# Side-chain changes in a minibinder against an ArnR1-like winged helix-turn-helix protein

The starting design is a helical minibinder of 88 residues, set against an ArnR1-like winged helix-turn-helix domain-containing protein.

Target sequence: MRRNDLDICADLLNVAKEGAIKTQMVYKANLNFKIIKKYITRLSEYGFLDSEGGRYFTTDKGNRFLTQYHEFTEPFGFSKGIEPQK

Starting binder sequence: SNITRAEIRETLIAFILLIFFPSEKLKRDSKAFFKRVAGSLGPEMRGVREALEELAEVVEKSKEYTEEEFQEALISKAKKFVKAVLAN

A model of the two together, with the target as the first chain:
Amino acid sequence: MRRNDLDICADLLNVAKEGAIKTQMVYKANLNFKIIKKYITRLSEYGFLDSEGGRYFTTDKGNRFLTQYHEFTEPFGFSKGIEPQK
Amino acid sequence: SNITRAEIRETLIAFILLIFFPSEKLKRDSKAFFKRVAGSLGPEMRGVREALEELAEVVEKSKEYTEEEFQEALISKAKKFVKAVLAN
Repeated sequence: MRRNDLDICADLLNVAKEGAIKTQMVYKANLNFKIIKKYITRLSEYGFLDSEGGRYFTTDKGNRFLTQYHEFTEPFGFSKGIEPQK
Repeated sequence: SNITRAEIRETLIAFILLIFFPSEKLKRDSKAFFKRVAGSLGPEMRGVREALEELAEVVEKSKEYTEEEFQEALISKAKKFVKAVLAN
């Protein structure tokens, strides 16, 4: 099962927990540069992501989303589409 | 009858979208969906049906909440839903 927009948002927020540049977000969240700006903009507008000096940081609100996302998806095996990351 | 994996997934997606990307269209569609699934469940799924009905009620009364209260109410009812599904 392919990731939906919420799965992608969660992956990006997890990558940026301790700070990440755009390139790290693209590669670690298995995205591409065509779409990353859309997600960064959306996450910033909802207050989930802050930026400082070219680095992006998951906010407290973003971490709360991430906690809720995992709490509700993990019991049913929906997170990450199908396979866990290594 | 029992709730399906697809209905569980769609319920969770709707809940998360209502919290983070709400719109009046999403509220109408999610409420209708929660009520439809609840109405299709057999008596063995009473706890799941009640949680879905409570989710629909939170959405119906969304204007009576601040944004934070709406999110907290949705989370509370979604937790009840998950607990009920896992109990069956």

The binder engages the target mainly through its first and fourth helices. Arg5, Ile8, Arg9, Leu12 and Phe15 of helix 1 lie along a patch formed by the target's Phe72, Phe76 and Phe78, while Ala78, Lys79, Val82, Val85 and Leu86 of helix 4 cover target Phe72, Pro75 and Phe76. Further along, the binder's Ile16, Phe20 and Phe21 meet a surface made of target Leu6, Arg42, Tyr46, Phe48 and Phe65.

All structures and binding effects here are computed, not measured, and may be mistaken. Each mutant is built on and compared with the baseline, the best design up to that point.

## 1. I75E

Ile75, in binder helix 4, only grazes target Gln68 and Phe72. If the binder is given I75E, it is expected to bind the target about as well as before. The glutamate lies near the like charge of target Glu71, but the position may be too peripheral for repulsion to matter. The change is not kept.

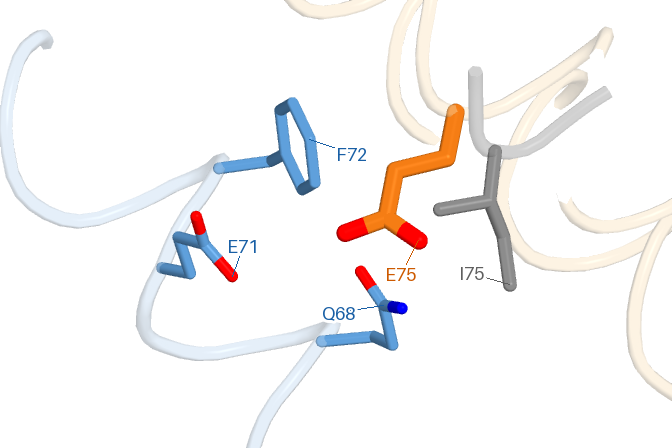
I75E beside target Gln68, Glu71 and Phe72, with the old side chain in gray, the new one in orange and target residues in blue. Here and below, any dashes link polar atoms that lie close in one sampled model; the discussion ignores those that don't recur across predictions.

## 2. F20Y

Phe20, in binder helix 1, rests against target Phe48 and Phe65. F20Y, compared with the baseline, is predicted to preserve affinity. Tyrosine keeps both contacts and hydrogen-bonds to target Gln68, while binder Arg9 gains a hydrogen bond to the backbone of target Arg2. These bonds may merely replace ones made with water, and the baseline stands.

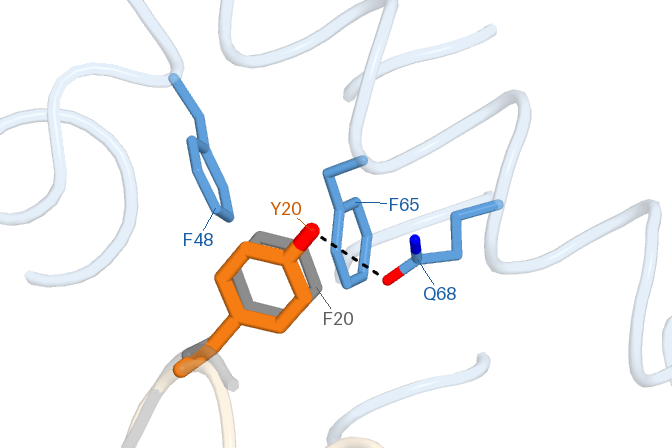
F20Y with target Phe48, Phe65 and Gln68.

## 3. L86I

Leu86, near the end of binder helix 4, contacts target Pro75 and Phe76. Our model estimates that L86I leaves binding about the same. The mutant cannot be placed reliably, so its contacts offer no explanation, and leucine stays.

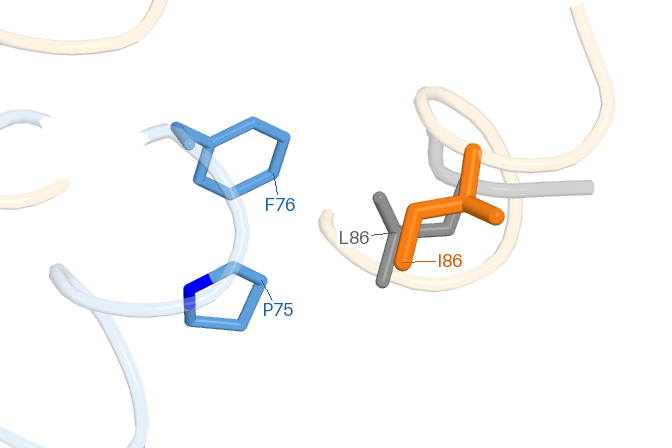
L86I with target Pro75 and Phe76.

## 4. F20R

F20R replaces the binder ring that lies on target Phe48 and Phe65 with a flexible, charged side chain. With this change, the binder is expected to bind the target worse. The new arrangement is uncertain, but since tyrosine is tolerated, this hydrophobic surface probably prefers an aromatic ring to a charge. Phe20 is retained.

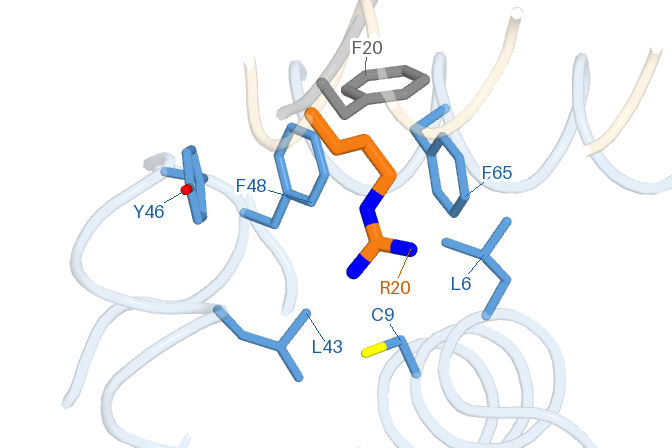
F20R among target Leu6, Cys9, Leu43, Tyr46, Phe48 and Phe65.

## 5. N2K

Asn2, in the binder's opening loop, has no stable contact with the target. Relative to the baseline, N2K is predicted to leave affinity much as it is. Lysine also finds no lasting partner, as suits a position outside the interface. Binder Ile13 settles against target Leu6 without evident benefit, and the change is set aside.

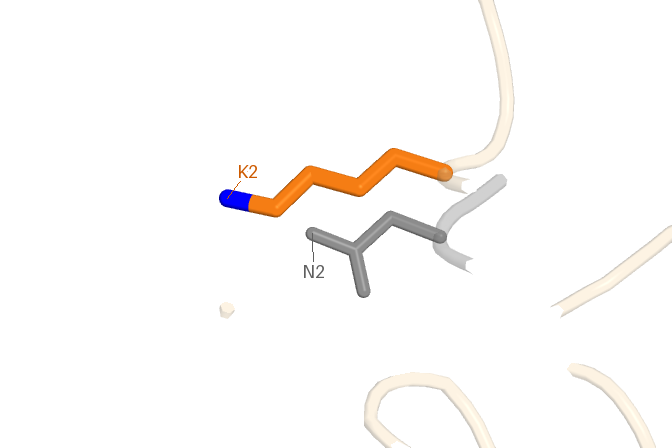
N2K, with no target residue near enough to be drawn.

## 6. I8T

Ile8, in binder helix 1, lies against target Phe76 and Phe78. Our model estimates that I8T makes little difference to binding. Threonine reaches both rings, probably because it shares isoleucine's branched shape and still offers a methyl group. The baseline keeps isoleucine.

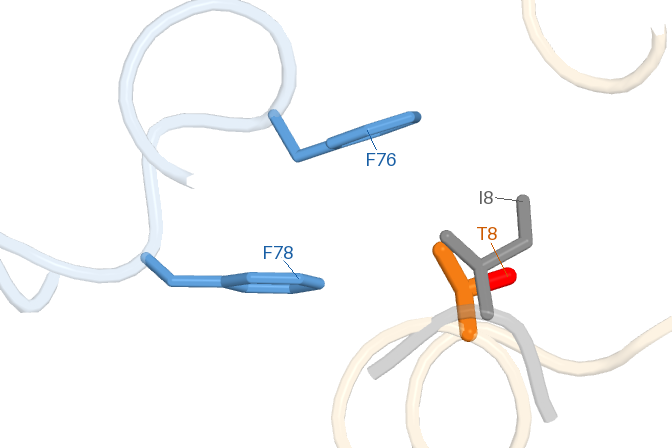
I8T with target Phe76 and Phe78.

## 7. A78M

Ala78, in binder helix 4, touches target Phe72. Given A78M, the binder is expected to bind no differently. Methionine meets the same ring and finds no further partner, which suggests that its extra length is accommodated but adds little. The change is not adopted.

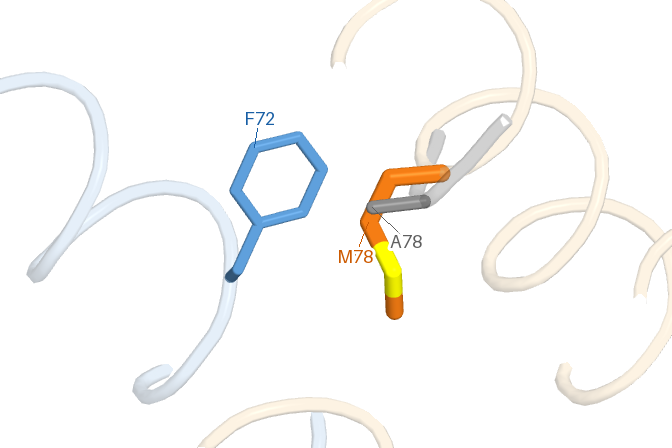
A78M with target Phe72.

## 8. S30A

Ser30 sits in binder helix 2 and makes no persistent contact with the target. S30A is predicted to preserve the affinity of the baseline. Alanine is likewise unengaged, so the hydroxyl appears unimportant to the interface. Serine remains.

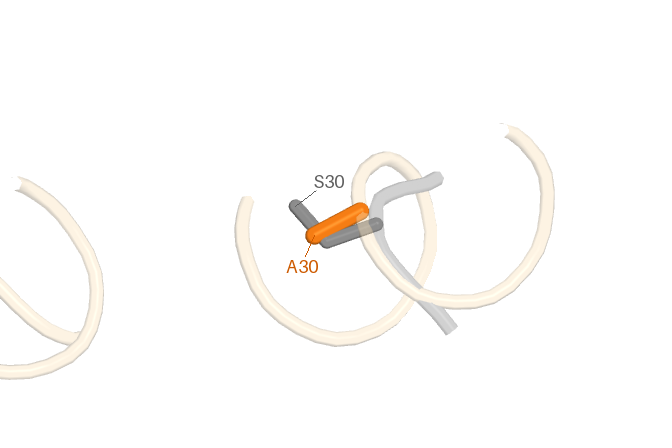
S30A, with no target residue close enough to show.

## 9. R9I

Arg9, in binder helix 1, leans on target Phe78. Our model estimates that R9I diminishes binding. No dependable geometry emerges for the mutant, so any reason is tentative, but a short, branched hydrocarbon lacks both the reach and the charge of arginine. Arg9 stays.

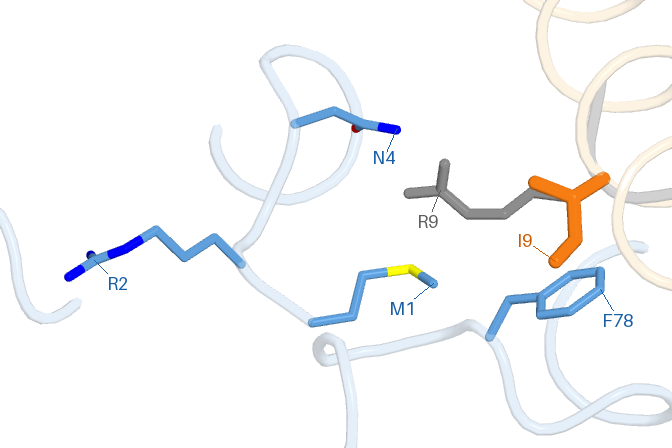
R9I laid onto the earlier design's pose, with target Met1, Arg2, Asn4 and Phe78.

## 10. I8F

I8F puts an aromatic ring where the binder's isoleucine meets target Phe76 and Phe78. A binder carrying it is predicted to bind less well. The mutant's contacts cannot be assigned with confidence, although the tolerance of threonine suggests that the space suits a compact side chain and is too tight for a ring. The change is dropped.

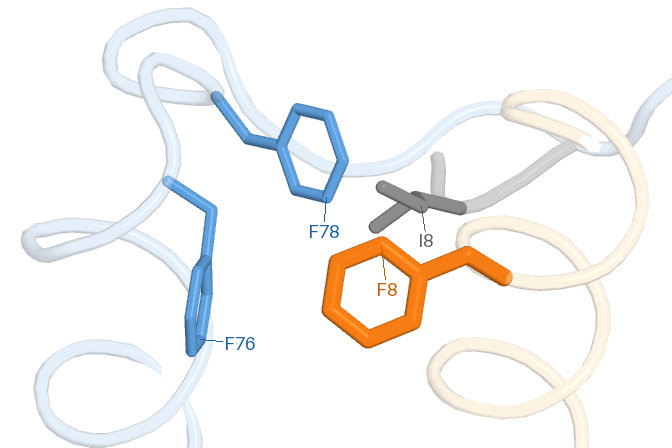
I8F with target Phe76 and Phe78.

## 11. I13Y

Ile13, in binder helix 1, makes only glancing contact with target Asn4 and Leu6. I13Y, compared with the baseline, is predicted to enhance affinity. Tyrosine packs against target Asn4, Leu6, Asp7 and Tyr69 and forms a hydrogen bond to Asp7. The ring probably fills space that isoleucine leaves open while bringing its hydroxyl to a suitable acceptor. This mutant becomes the baseline.

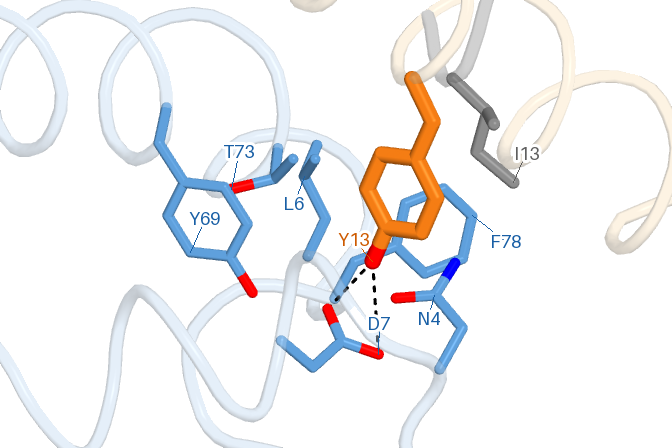
I13Y among target Asn4, Leu6, Asp7, Tyr69, Thr73 and Phe78.

## 12. R5L

Arg5, early in binder helix 1, hydrogen-bonds to the backbone of target Phe76 and lies against target Phe78. Our model estimates that R5L does not appreciably alter binding. Leucine gives up the hydrogen bond but contacts target Met1 as well as Phe78, so added nonpolar packing may offset the loss. The baseline retains arginine.

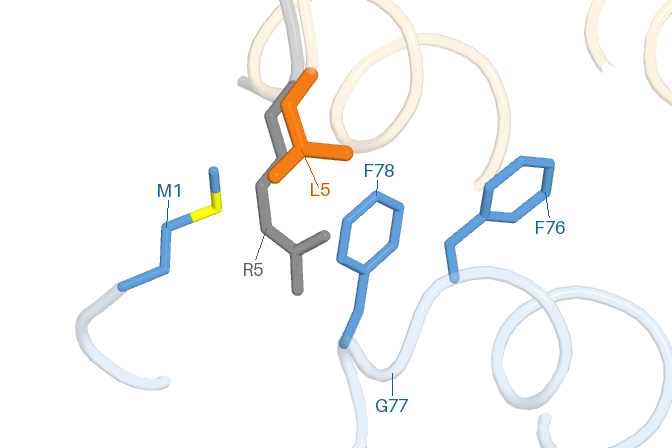
R5L with target Met1, Phe76, Gly77 and Phe78.

## 13. R9Y

R9Y exchanges the binder's Arg9, which rests on target Phe78, for a neutral aromatic residue. If the binder is given this change, it is expected to bind worse. Tyrosine still meets that ring and hydrogen-bonds to target Asn4, so the contacts do not explain the decline. As with isoleucine, arginine's charge or flexibility may be missed. The change is not kept.

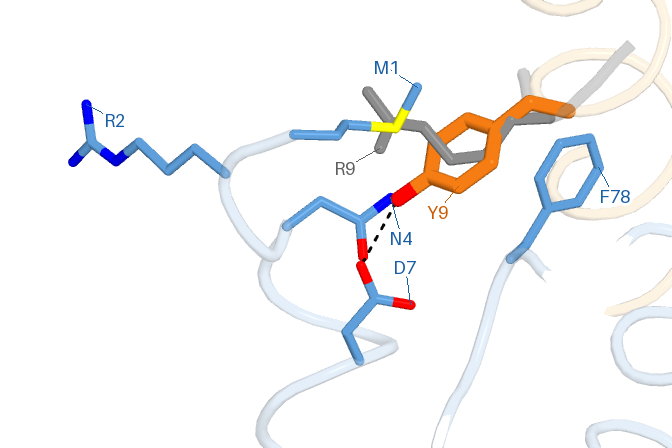
R9Y with target Met1, Arg2, Asn4, Asp7 and Phe78.

## 14. L86V

In the current baseline, binder Leu86 touches target Phe76. L86V is predicted to maintain affinity. The shorter valine holds the same contact, and together with the isoleucine result this suggests that the helix end accepts various aliphatic shapes. Leucine is carried forward.

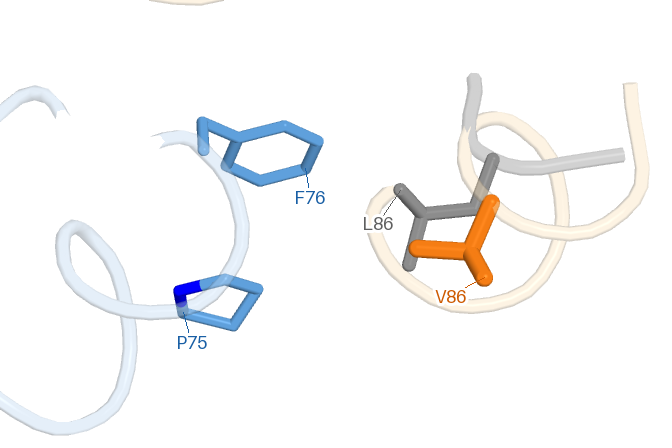
L86V with target Pro75 and Phe76.

## 15. L12W

Leu12, in binder helix 1, nestles among target Phe72, Phe76 and Phe78. Our model estimates that L12W greatly diminishes binding. How the mutant sits is unresolved, but a bulky indole amid these rings could plausibly hold the two surfaces apart. The baseline is unchanged.

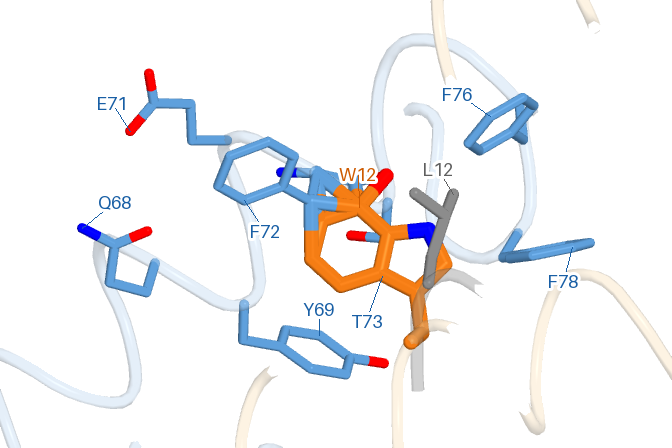
L12W with nearby target residues, including Phe72, Thr73, Phe76 and Phe78.

## 16. K79G

Lys79, in binder helix 4, lies against target Phe72. With K79G, the binder is expected to bind more weakly. Glycine scarcely reaches the ring, and binder Val82 loses its contact with it too. The hydrocarbon stretch of lysine probably supplies useful packing, and glycine may also loosen the helix. Lys79 is retained.

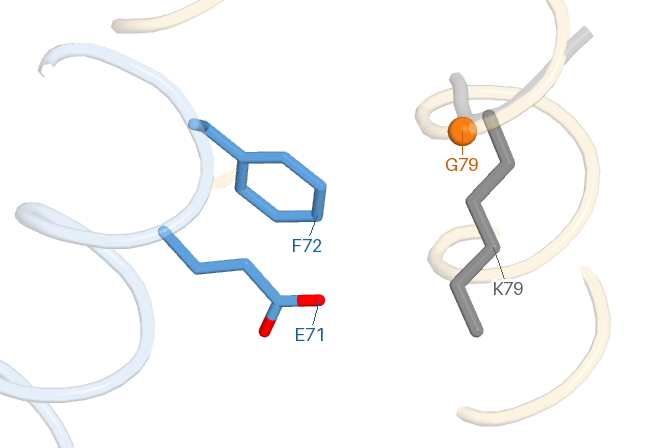
K79G with target Glu71 and Phe72.

## 17. R9F

R9F places a wholly nonpolar ring where binder Arg9 meets target Phe78. Compared with the baseline, it is predicted to reduce affinity. Phenylalanine keeps that contact and binder Phe21 gains one with target Arg42, so lost packing is not an evident cause. Isoleucine, tyrosine and phenylalanine all remove a flexible, positive side chain, which may be their shared drawback. Arginine stays.

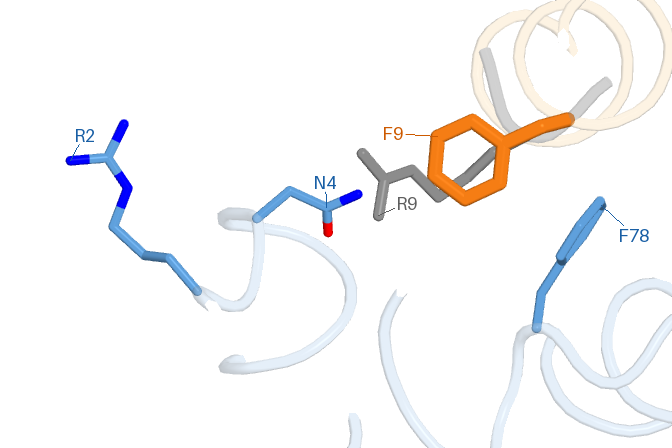
R9F with target Arg2, Asn4 and Phe78.

## 18. L17G

Leu17, in binder helix 1, presses on target Leu6. Our model estimates that L17G boosts binding substantially. Glycine hardly touches that leucine, but Phe21, in the binder loop after the helix, gains contacts with target Arg42 and Phe65. Removing the side chain, or freeing the backbone, may let this ring seat more fully, outweighing the usual cost of glycine in a helix. The baseline is now I13Y/L17G.

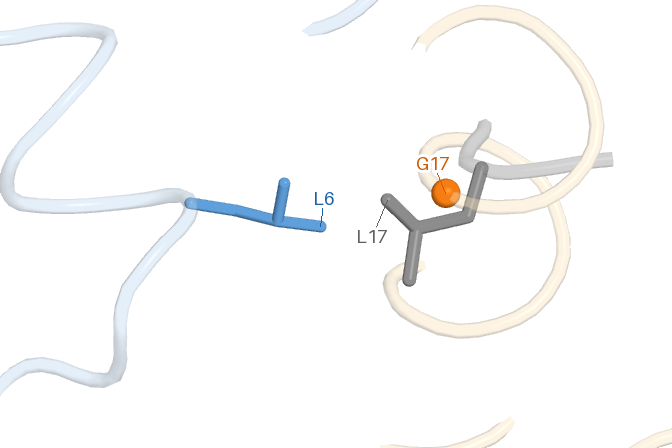
L17G with target Leu6.

## 19. L12T

L12T puts a smaller, partly polar side chain where binder Leu12 contacts target Phe72, Phe76 and Phe78. Given this change, the binder is expected to bind far better. Threonine keeps target Phe72 and Phe78 but releases Phe76. Binder Ile16 trades target Phe65 for Phe72, and binder Val82 gains target Pro75. Less bulk may allow both helices to settle more favorably, a reading that also fits the large predicted loss with tryptophan. The change is kept.

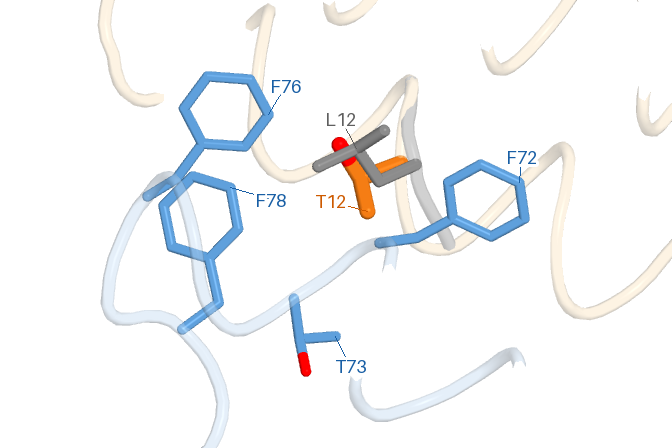
L12T with target Phe72, Thr73, Phe76 and Phe78.

## The resulting design and the target's preferences

The best design of the series is L12T/I13Y/L17G, which is predicted to bind far better than the start and has a confidently modelled interface.

Final binder sequence: SNITRAEIRETTYAFIGLIFFPSEKLKRDSKAFFKRVAGSLGPEMRGVREALEELAEVVEKSKEYTEEEFQEALISKAKKFVKAVLAN

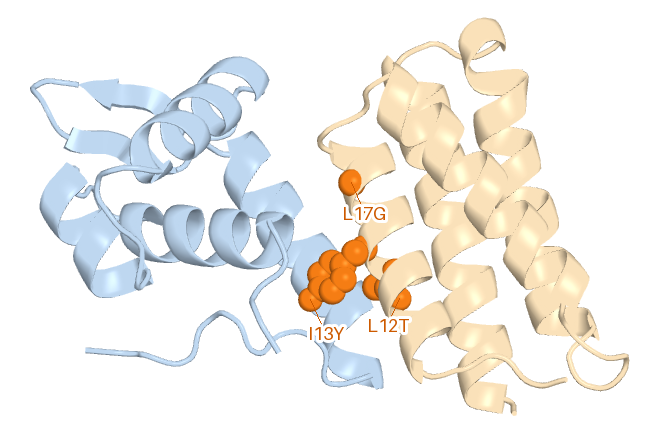
The whole final complex, with the target in pale blue, the binder in pale orange and side chains that differ from the start as orange spheres.

The predictions favor a binder that covers target Phe72, Phe76 and Phe78 without crowding them. On binder helix 1, this means isoleucine or threonine at position 8 and the compact threonine at 12, alongside Phe15. Arginine is preferred at position 9, whereas position 5 accepts arginine or leucine. Helix 4 completes the cover with alanine or methionine at 78, Lys79, Val82, Val85 and an aliphatic residue at 86.

Beyond that patch, the predictions favor tyrosine at binder position 13, where it packs on target Asn4 and Leu6 and hydrogen-bonds to Asp7. Binder Ile16 bridges target Leu6, Tyr69 and Phe72. Aromatic rings at binder positions 20 and 21 cover target Phe48 and Phe65, apparently helped by glycine in place of leucine at 17.

The changes to avoid, on these predictions, are large rings at binder positions 8 and 12, hydrophobic or aromatic replacements for Arg9, arginine at 20 and glycine at 79.